# Mutating a nanobody against a fluke fatty acid-binding protein

The target is fatty acid-binding protein type IV from Fasciolidae.

Target sequence: MEAFVGKWKLDSYENVDAILNMLSFTDEEKEALLSNVVLELQIPKENTVKIHSNSNLFQQELVFPINEEFQTVSADGTSLRGIVEKISDTKVTYTQKHPILRVTATSEILNKANILTINFLGKKSTFKFQKI

Starting nanobody, numbered sequentially along the chain: QVQLQESGGGLVQSGGSLRLSCAASRNTFSLLSMGWYRQAPGNQRELVASILGKDITNYVDSVKGRFTISRDIAENTVYLQMNSLNPEDTAVYYCKGHRHLFFDGDTYWGKGTQVTVSS

Modelled complex:
């Protein structure tokens, strides 16, 4: 997880409208969500990750364990279990347990970039972050 | 801070109808999903209906065909049209909002509105 530690700025993205249009984001909200996006990832203790995310739309702080299920919510706000799994020192996956509205994601460090891929309802969006 | 305010509850005879409304406080951030839960005395709060985005809806089986959830995205407002009400629908109805797609995130609850269905 040490490779993920630090501040990451969104550099580019692909196919984000495929997901955002299903969720009825306005054009102004989409622009704000994707503007000045910075993620700060920390490891406050072993097997625990803290992410502070910031954009022109909002700020959020999340704390979750690695390789251990935790309580989360589906896209419709239903309480469910999620898990972030370490695949390698440079790759993690996120999976929600939901029969239909499941979010899955992969984050992988390739060529010093952090590539986040999000899958929802058969659509895939990709976000590329650079370390700052 | 998002605040949710329910309205439209009250007393109604069996077979009657009510329309609940829930408005989110004005801000520059839309709620991703909104929904209605209910709690009768001595029971756990249970889902009634939810809506994701504009039109991705979910209903508990006991209200299908009788209740309709809808929302006005621009006004951050959700509605519940309740038809063919029966005494088993008597409960406090709570509005729920959820922000953020991918994280254990910001869930907001209203204070509730009483719905009482007399026989």
């Amino acid at each position: 997880m040490e490779a993920f530690v630090g501040k990451w700025k969104l550099d580019s993205y692909e196919n984000v409208d495929a997901i955002l249009n299903m969720l009825s984001f306005t054009d102004e909200e989409k622009e704000a969500l994707l503007s000045n996006v910075v993620l700060e990832l920390q490891i406050p203790k072993e097997n625990t990750v803290k992410i502070h995310s910031n954009s022109n739309l909002f700020q959020q702080e999340l704390v979750f364990p690695i390789n251990e299920e935790f309580q989360t919510v589906s896209a419709d706000g239903t309480s469910l279990r999620g898990i972030v799994e370490k695949i390698s020192d440079t790759k993690v996956t996120y999976t929600q347990k939901h029969p239909i509205l499941r979010v899955t994601a992969t984050s992988e460090i390739l060529n010093k970039a952090n590539i986040l891929t999000i899958n929802f309802l058969g659509k895939k969006s990709t976000f590329k972050f650079q370390k700052i | 801070q998002v605040q949710l305010q329910e309205s439209g509850g009250g007393l109604v005879q069996s077979g009657g109808s009510l329309r609940l409304s829930c408005a989110a406080s004005r801000n520059t951030f839309s709620l991703l999903s909104m929904g209605w839960y209910r709690q009768a005395p001595g029971n756990q709060r249970e889902l009634v209906a939810s809506i994701l985005g504009k039109d991705i809806t979910n209903y508990v089986d006991s209200v299908k065909g009788r209740f309709t959830i809808s929302r006005d995205i621009a006004e951050n407002t959700v509605y519940l049209q309740m038809n063919s009400l029966n005494p088993e629908d008597t409960a406090v109805y709570y509005c729920k909002g959820h922000r953020h797609l991918f994280f254990d995130g910001d869930t907001y609850w209203g204070k509730g509105t009483q719905v009482t269905v007399s026989s």

Every structure and outcome here is a computed prediction, and none draws on binding measurements.

## 1. What happens with Ile56 to Asn, Leu101 to Ile and Phe103 to Gly?

The variant ranks lower than the starting design, our template. In CDR3, Leu101 originally rests on the target's Leu23 and Phe103 on its Leu62, while Ile56 in CDR2 only grazes the target. The variant has no reliable pose, so no single mutation can be blamed.

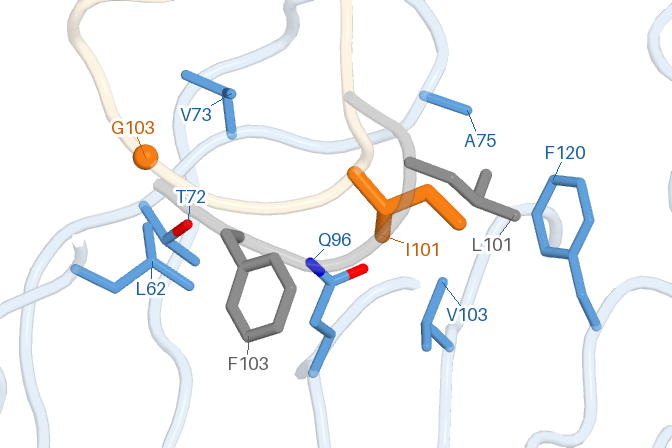
Leu101 to Ile and Phe103 to Gly near target Leu62, Val103 and Phe120, with old side chains gray, new ones orange and target residues blue. Dashes in these pictures mark polar contacts in a single prediction; some don't hold up in repeat predictions, and the text doesn't count them.

## 2. How about Lys54 to Asn, Lys96 to His and Asp104 to His?

The modelled interface deteriorates. In the template, the backbones of Lys54 and Asp104 hydrogen-bond to target Ser24 and Thr72, and Lys96 reaches the backbone of target Gly77. Histidine may be too short to replace that lysine, but the variant's placement is too uncertain to tell.

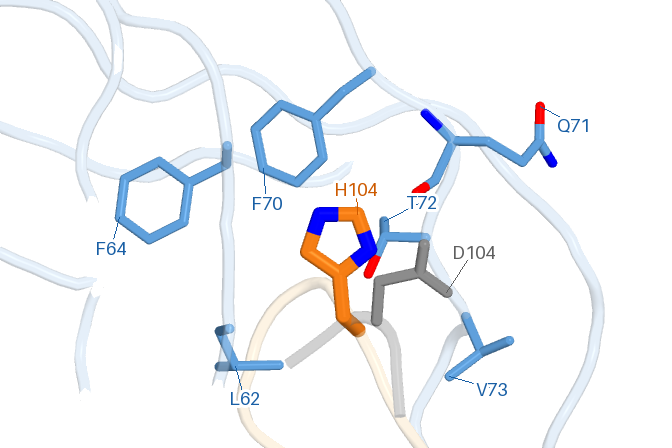
Asp104 to His, overlaid on the template's pose near target Leu62, Thr72 and Val73.

## 3. Does Gly53 to Asn work with Asp104 to Glu?

This pair ranks lower. Gly53 in CDR2 skims target Met22, Leu23 and Ser24, and Asp104 lies against target Thr72. Both mutations add bulk at the interface, and no dependable pose emerges.

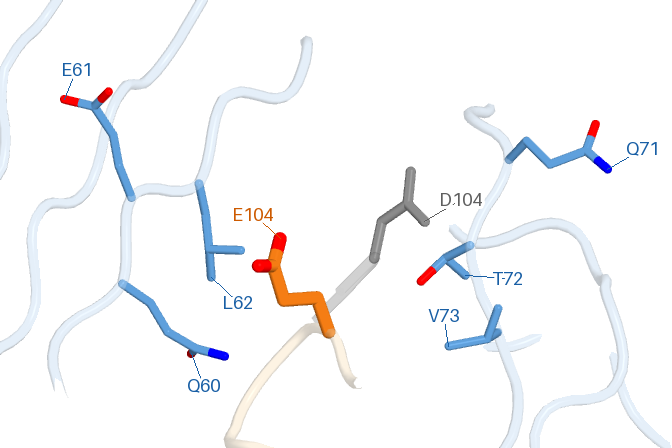
Asp104 to Glu near target Gln60, Glu61 and Thr72.

## 4. What do Leu52 to Thr and Leu101 to Ile do?

The modelled interface deteriorates, leaving the pose unsettled. Leu52 in CDR2 normally nestles among target Leu23, Ala75, Asp76 and Phe120, a patch that the shorter, more polar threonine may fill poorly. However, Ile101 also appeared in step 1 and could contribute.

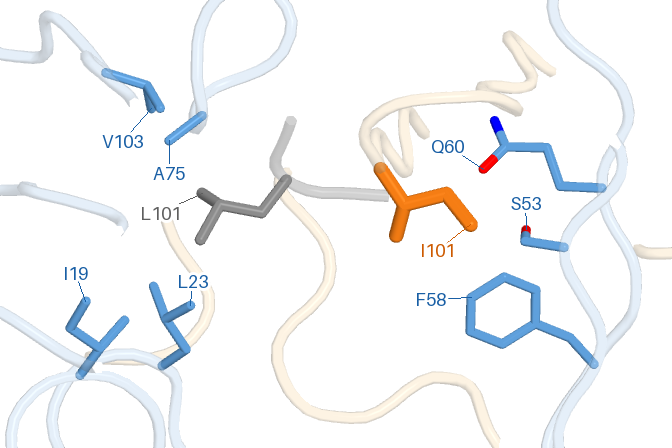
Leu101 to Ile, overlaid on the template's pose near target Leu23, Phe58 and Gln60.

## 5. Does Thr107 to Asn matter?

The ranking hardly moves, so the template stays. Neither small polar residue keeps a lasting target contact at this CDR3 position.

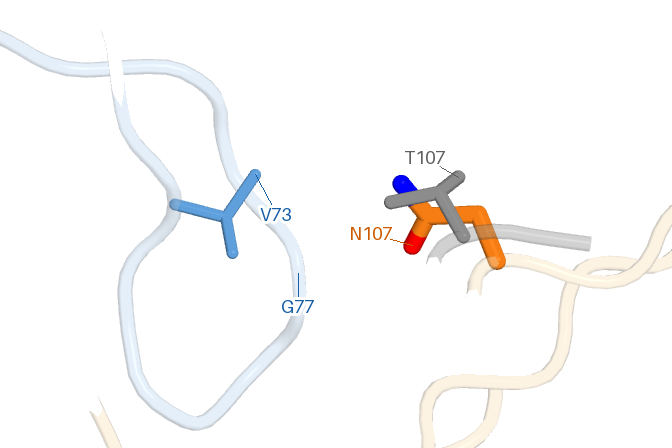
Thr107 to Asn near target Val73 and Gly77.

## 6. What about Asp104 to Asn?

It ranks about level with the template. Asp104 packs against target Thr72 and bonds to it through the backbone, whereas Asn104 makes its backbone bond with target Gln60. The negative charge seems dispensable.

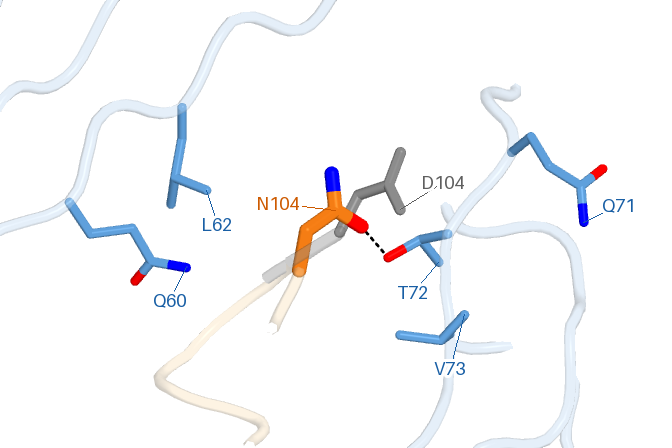
Asp104 to Asn near target Gln60 and Thr72.

## 7. What follows from Phe29 to Leu and Phe103 to Arg?

The ranking is essentially unchanged, and the template stays. Phe29 in CDR1 had packed on target Leu57 and Phe58, and Phe103 on target Leu62, but neither replacement holds a contact. The nanobody shifts, bringing its Ile56 against target Met22 and its Asn58 against target Ile100, which may offset the losses.

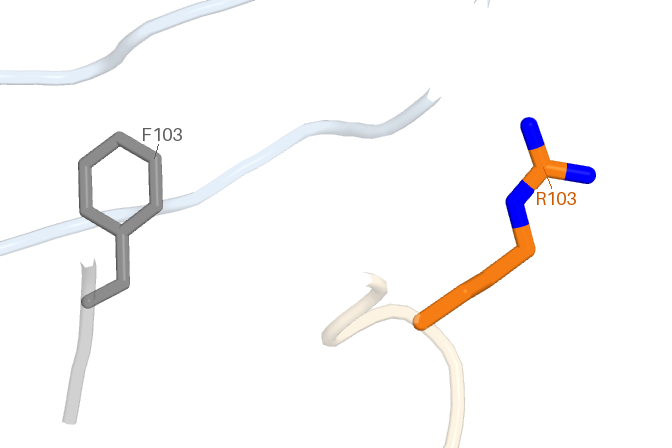
Phe103 to Arg, with the old binder overlaid on the new pose and no target residue near enough to draw.

## 8. How does Asp104 to Glu fare alone?

The modelled interface holds steady, and the mutation is not kept. Like asparagine, glutamate trades the contacts with target Thr72 for a backbone bond to target Gln60. That makes Asn53 the likelier source of trouble in step 3.

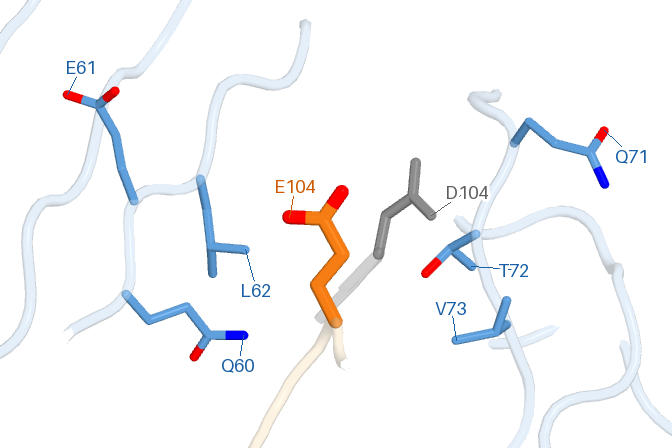
Asp104 to Glu beside target Gln60, Leu62 and Thr72.

## 9. Do Thr28 to Ser and Thr107 to Arg make a difference?

The variant ranks much like the template, which remains in place. Thr28 in CDR1 only brushes target Glu29 and Leu57, and neither Ser28 nor Arg107 finds a steady partner, so little is lost or gained.

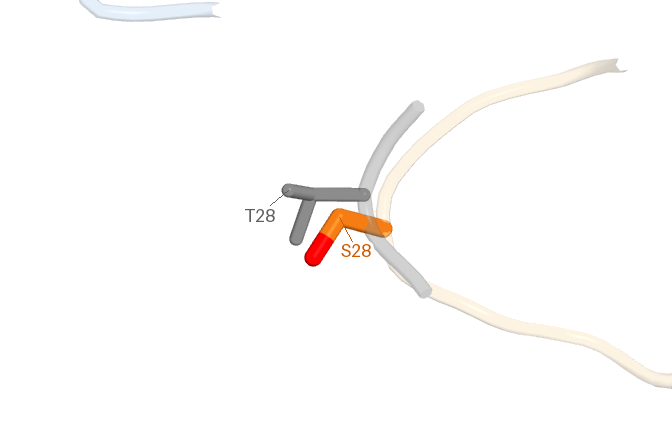
Thr28 to Ser, with no target residue close enough to show.

## 10. What comes of Ile56 to Leu, His100 to Gly and Phe102 to Leu?

The modelled interface improves, and this becomes the template. Leu56 packs on target Leu121, which isoleucine only grazed. Gly100 gives up histidine's packing on target Phe58 and Gln60. Leu102 keeps the contact with target Ile118, loses Val103 and adds a backbone bond to target Gln96.

Nearby, the nanobody's His98 gains contacts with target Ser74 and Ala75, and its Phe103 backbone bonds to target Gln60. A slimmer, more flexible CDR3 may settle closer to the target's strands, though the three mutations share the credit.

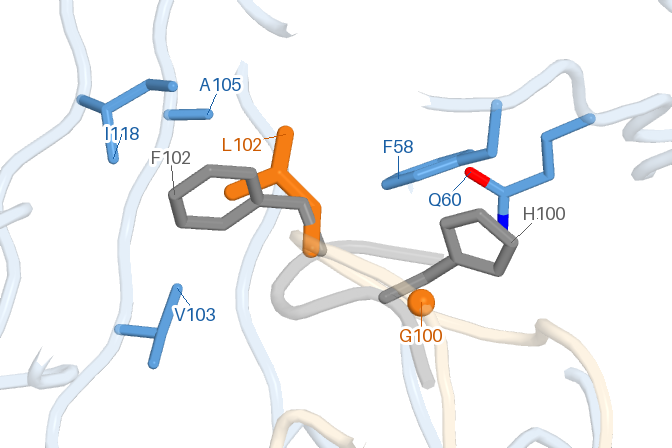
Phe102 to Leu and His100 to Gly near target Phe58, Gln60, Val103 and Ile118.

## 11. What does Leu31 to Pro do?

It ranks higher and is carried forward. Neither residue steadily touches the target, and neighbouring Ser30 even loses its backbone bond to target Glu29. The contacts do not explain the gain, although proline might stiffen CDR1 in a useful shape.

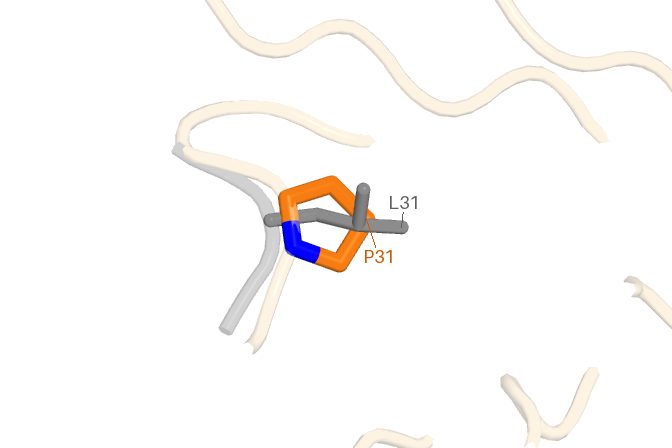
Leu31 to Pro, with no target residue within drawing range.

## 12. How does Phe103 to Asp fare?

The modelled interface deteriorates sharply. Phe103 now sits among target Leu62, Phe64, Phe70, Thr72 and Tyr94, with a backbone bond to Gln60. Aspartate keeps only Leu62. The nanobody's Leu102 gains a bond to target Thr72 but leaves Ile118, and its Arg99 leaves target Phe58. A negative charge is probably costly beside this largely hydrophobic patch.

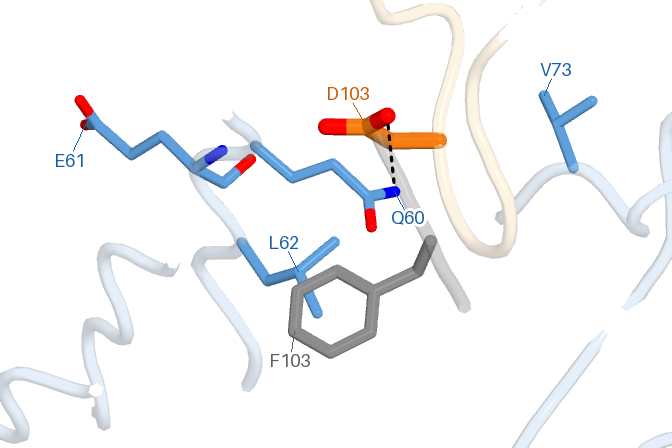
Phe103 to Asp near target Gln60, Glu61 and Leu62, with the old binder overlaid on the new pose.

## 13. And Arg99 to Glu?

This ranks far lower, with no trustworthy pose. Arg99 in CDR3 lies against target Phe58. Arginine's flat, positive tip suits an aromatic ring, and the shorter, negative glutamate plausibly cannot stand in for it.

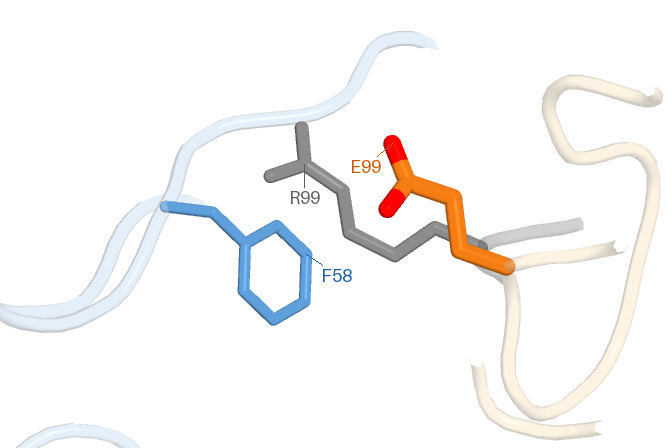
Arg99 to Glu beside target Phe58.

## 14. What happens with Thr57 to Ser and Phe103 to Gly?

The pair ranks higher and joins the template. Ser57 in CDR2 just touches target Ile100, where threonine had no steady contact. Gly103 sheds all the ring's packing but keeps the backbone bond to target Gln60. The nanobody's Phe29 gains target Glu28 and Ala32, and its Leu47 gains Thr78, while its Leu32, Ile73 and Asp104 each lose packing.

Neither mutation is isolated, but the ring is evidently dispensable here. That suggests step 12 suffered more from adding aspartate than from removing phenylalanine.

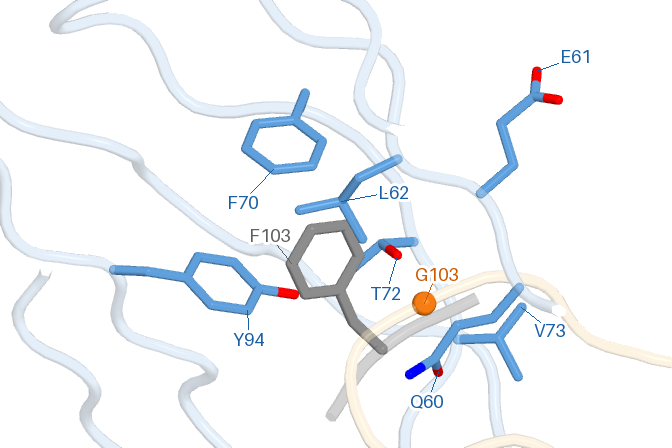
Phe103 to Gly near target Gln60, Leu62, Phe70 and Tyr94.

## 15. What about Leu52 to Arg, Leu101 to Tyr and Leu102 to Phe?

The modelled interface deteriorates badly, and no clear pose remains. In the template, Leu52 packs on target Leu23, Ala75, Asp76 and Leu101. The nanobody's own Leu101 meets target Leu33 and Phe58, and its Leu102 meets Tyr94 and Ile118. Larger residues may crowd these sites, but their separate effects are unknown.

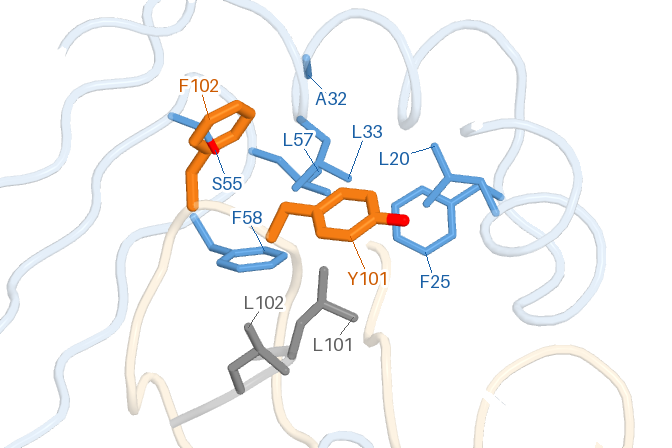
Leu101 to Tyr and Leu102 to Phe, overlaid on the template's pose near target Phe25, Leu33 and Phe58.

## 16. Does Asp55 to Ser change anything?

The variant ranks much lower and cannot be placed reliably. Asp55 has no steady target contact, so the contacts offer no explanation. It may help shape the CDR2 turn.

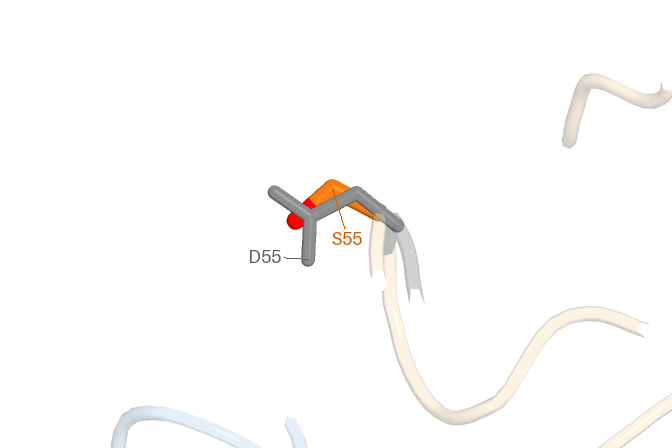
Asp55 to Ser, with no target residue near enough to appear.

## 17. What is the effect of Thr28 to Pro?

The modelled interface improves, and the proline is kept. Position 28 has no lasting target contact before or after. Since serine made no evident difference in step 9, proline's restraint on the CDR1 backbone is a possible cause.

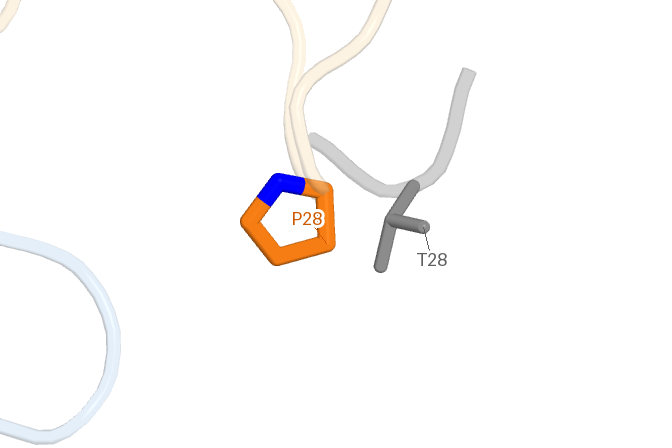
Thr28 to Pro, with no target residue close enough to draw.

## 18. How does Gly53 to Asn fare alone?

It ranks far lower, without a credible pose. Gly53 lightly touches target Leu23 and Ser24. There may be no room for asparagine, or the turn may need glycine's flexibility, and either would fit step 3.

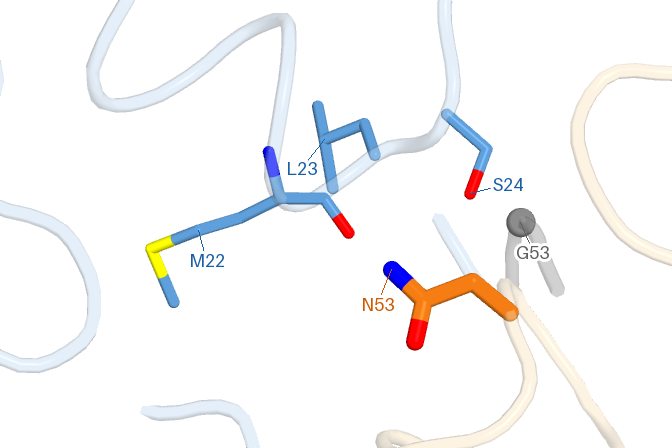
Gly53 to Asn, overlaid on the template's pose near target Met22, Leu23 and Ser24.

## What does this target want from a binder?

The best design is the template from step 17, which ranks far higher than the start and has a confidently predicted interface. It carries Pro28, Pro31, Leu56, Ser57, Gly100, Leu102 and Gly103.

Final sequence: QVQLQESGGGLVQSGGSLRLSCAASRNPFSPLSMGWYRQAPGNQRELVASILGKDLSNYVDSVKGRFTISRDIAENTVYLQMNSLNPEDTAVYYCKGHRGLLGDGDTYWGKGTQVTVSS

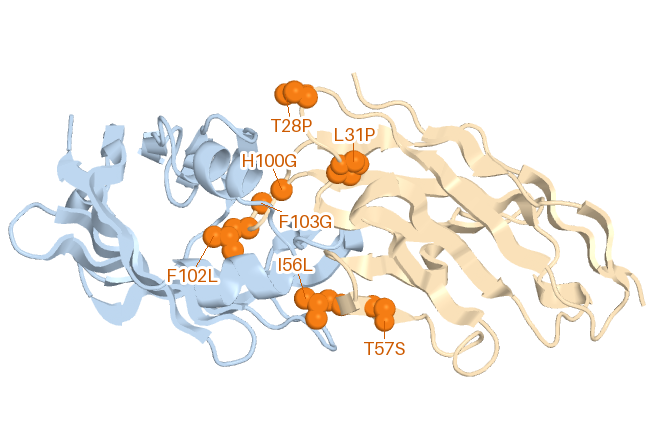
The final complex, with the target pale blue, the nanobody pale orange and mutated side chains as orange spheres.

The predictions favor a CDR3 that bonds to the target's strands through its backbone. Nanobody residues 101 to 103 bond to target Gln60, Leu102 also to Tyr94 and Gln96, and Asp104 to Glu61. Glycines at 100 and 103 suit this arrangement, with leucines at 101 and 102 for hydrophobic packing and Arg99 against target Phe58.

In CDR2, they favor leucine at 52, near target Leu23 and Ala75, and at 56, against target Phe120 and Leu121, with Gly53 and Asp55 retained. In CDR1, prolines at 28 and 31 flank Phe29, which rests on the target helix around Glu29 and Ala32. The nanobody's polar Ser33, Tyr37, Ser50, Lys96 and His98 hydrogen-bond to target residues 75 to 77, although none was tested alone.

The clearest things to avoid are acidic residues at nanobody positions 99 and 103, asparagine at 53 and serine at 55. Every combination that replaced Leu52 or Leu101 also ranked lower. Position 107, and asparagine or glutamate at 104, made little predicted difference in the starting design.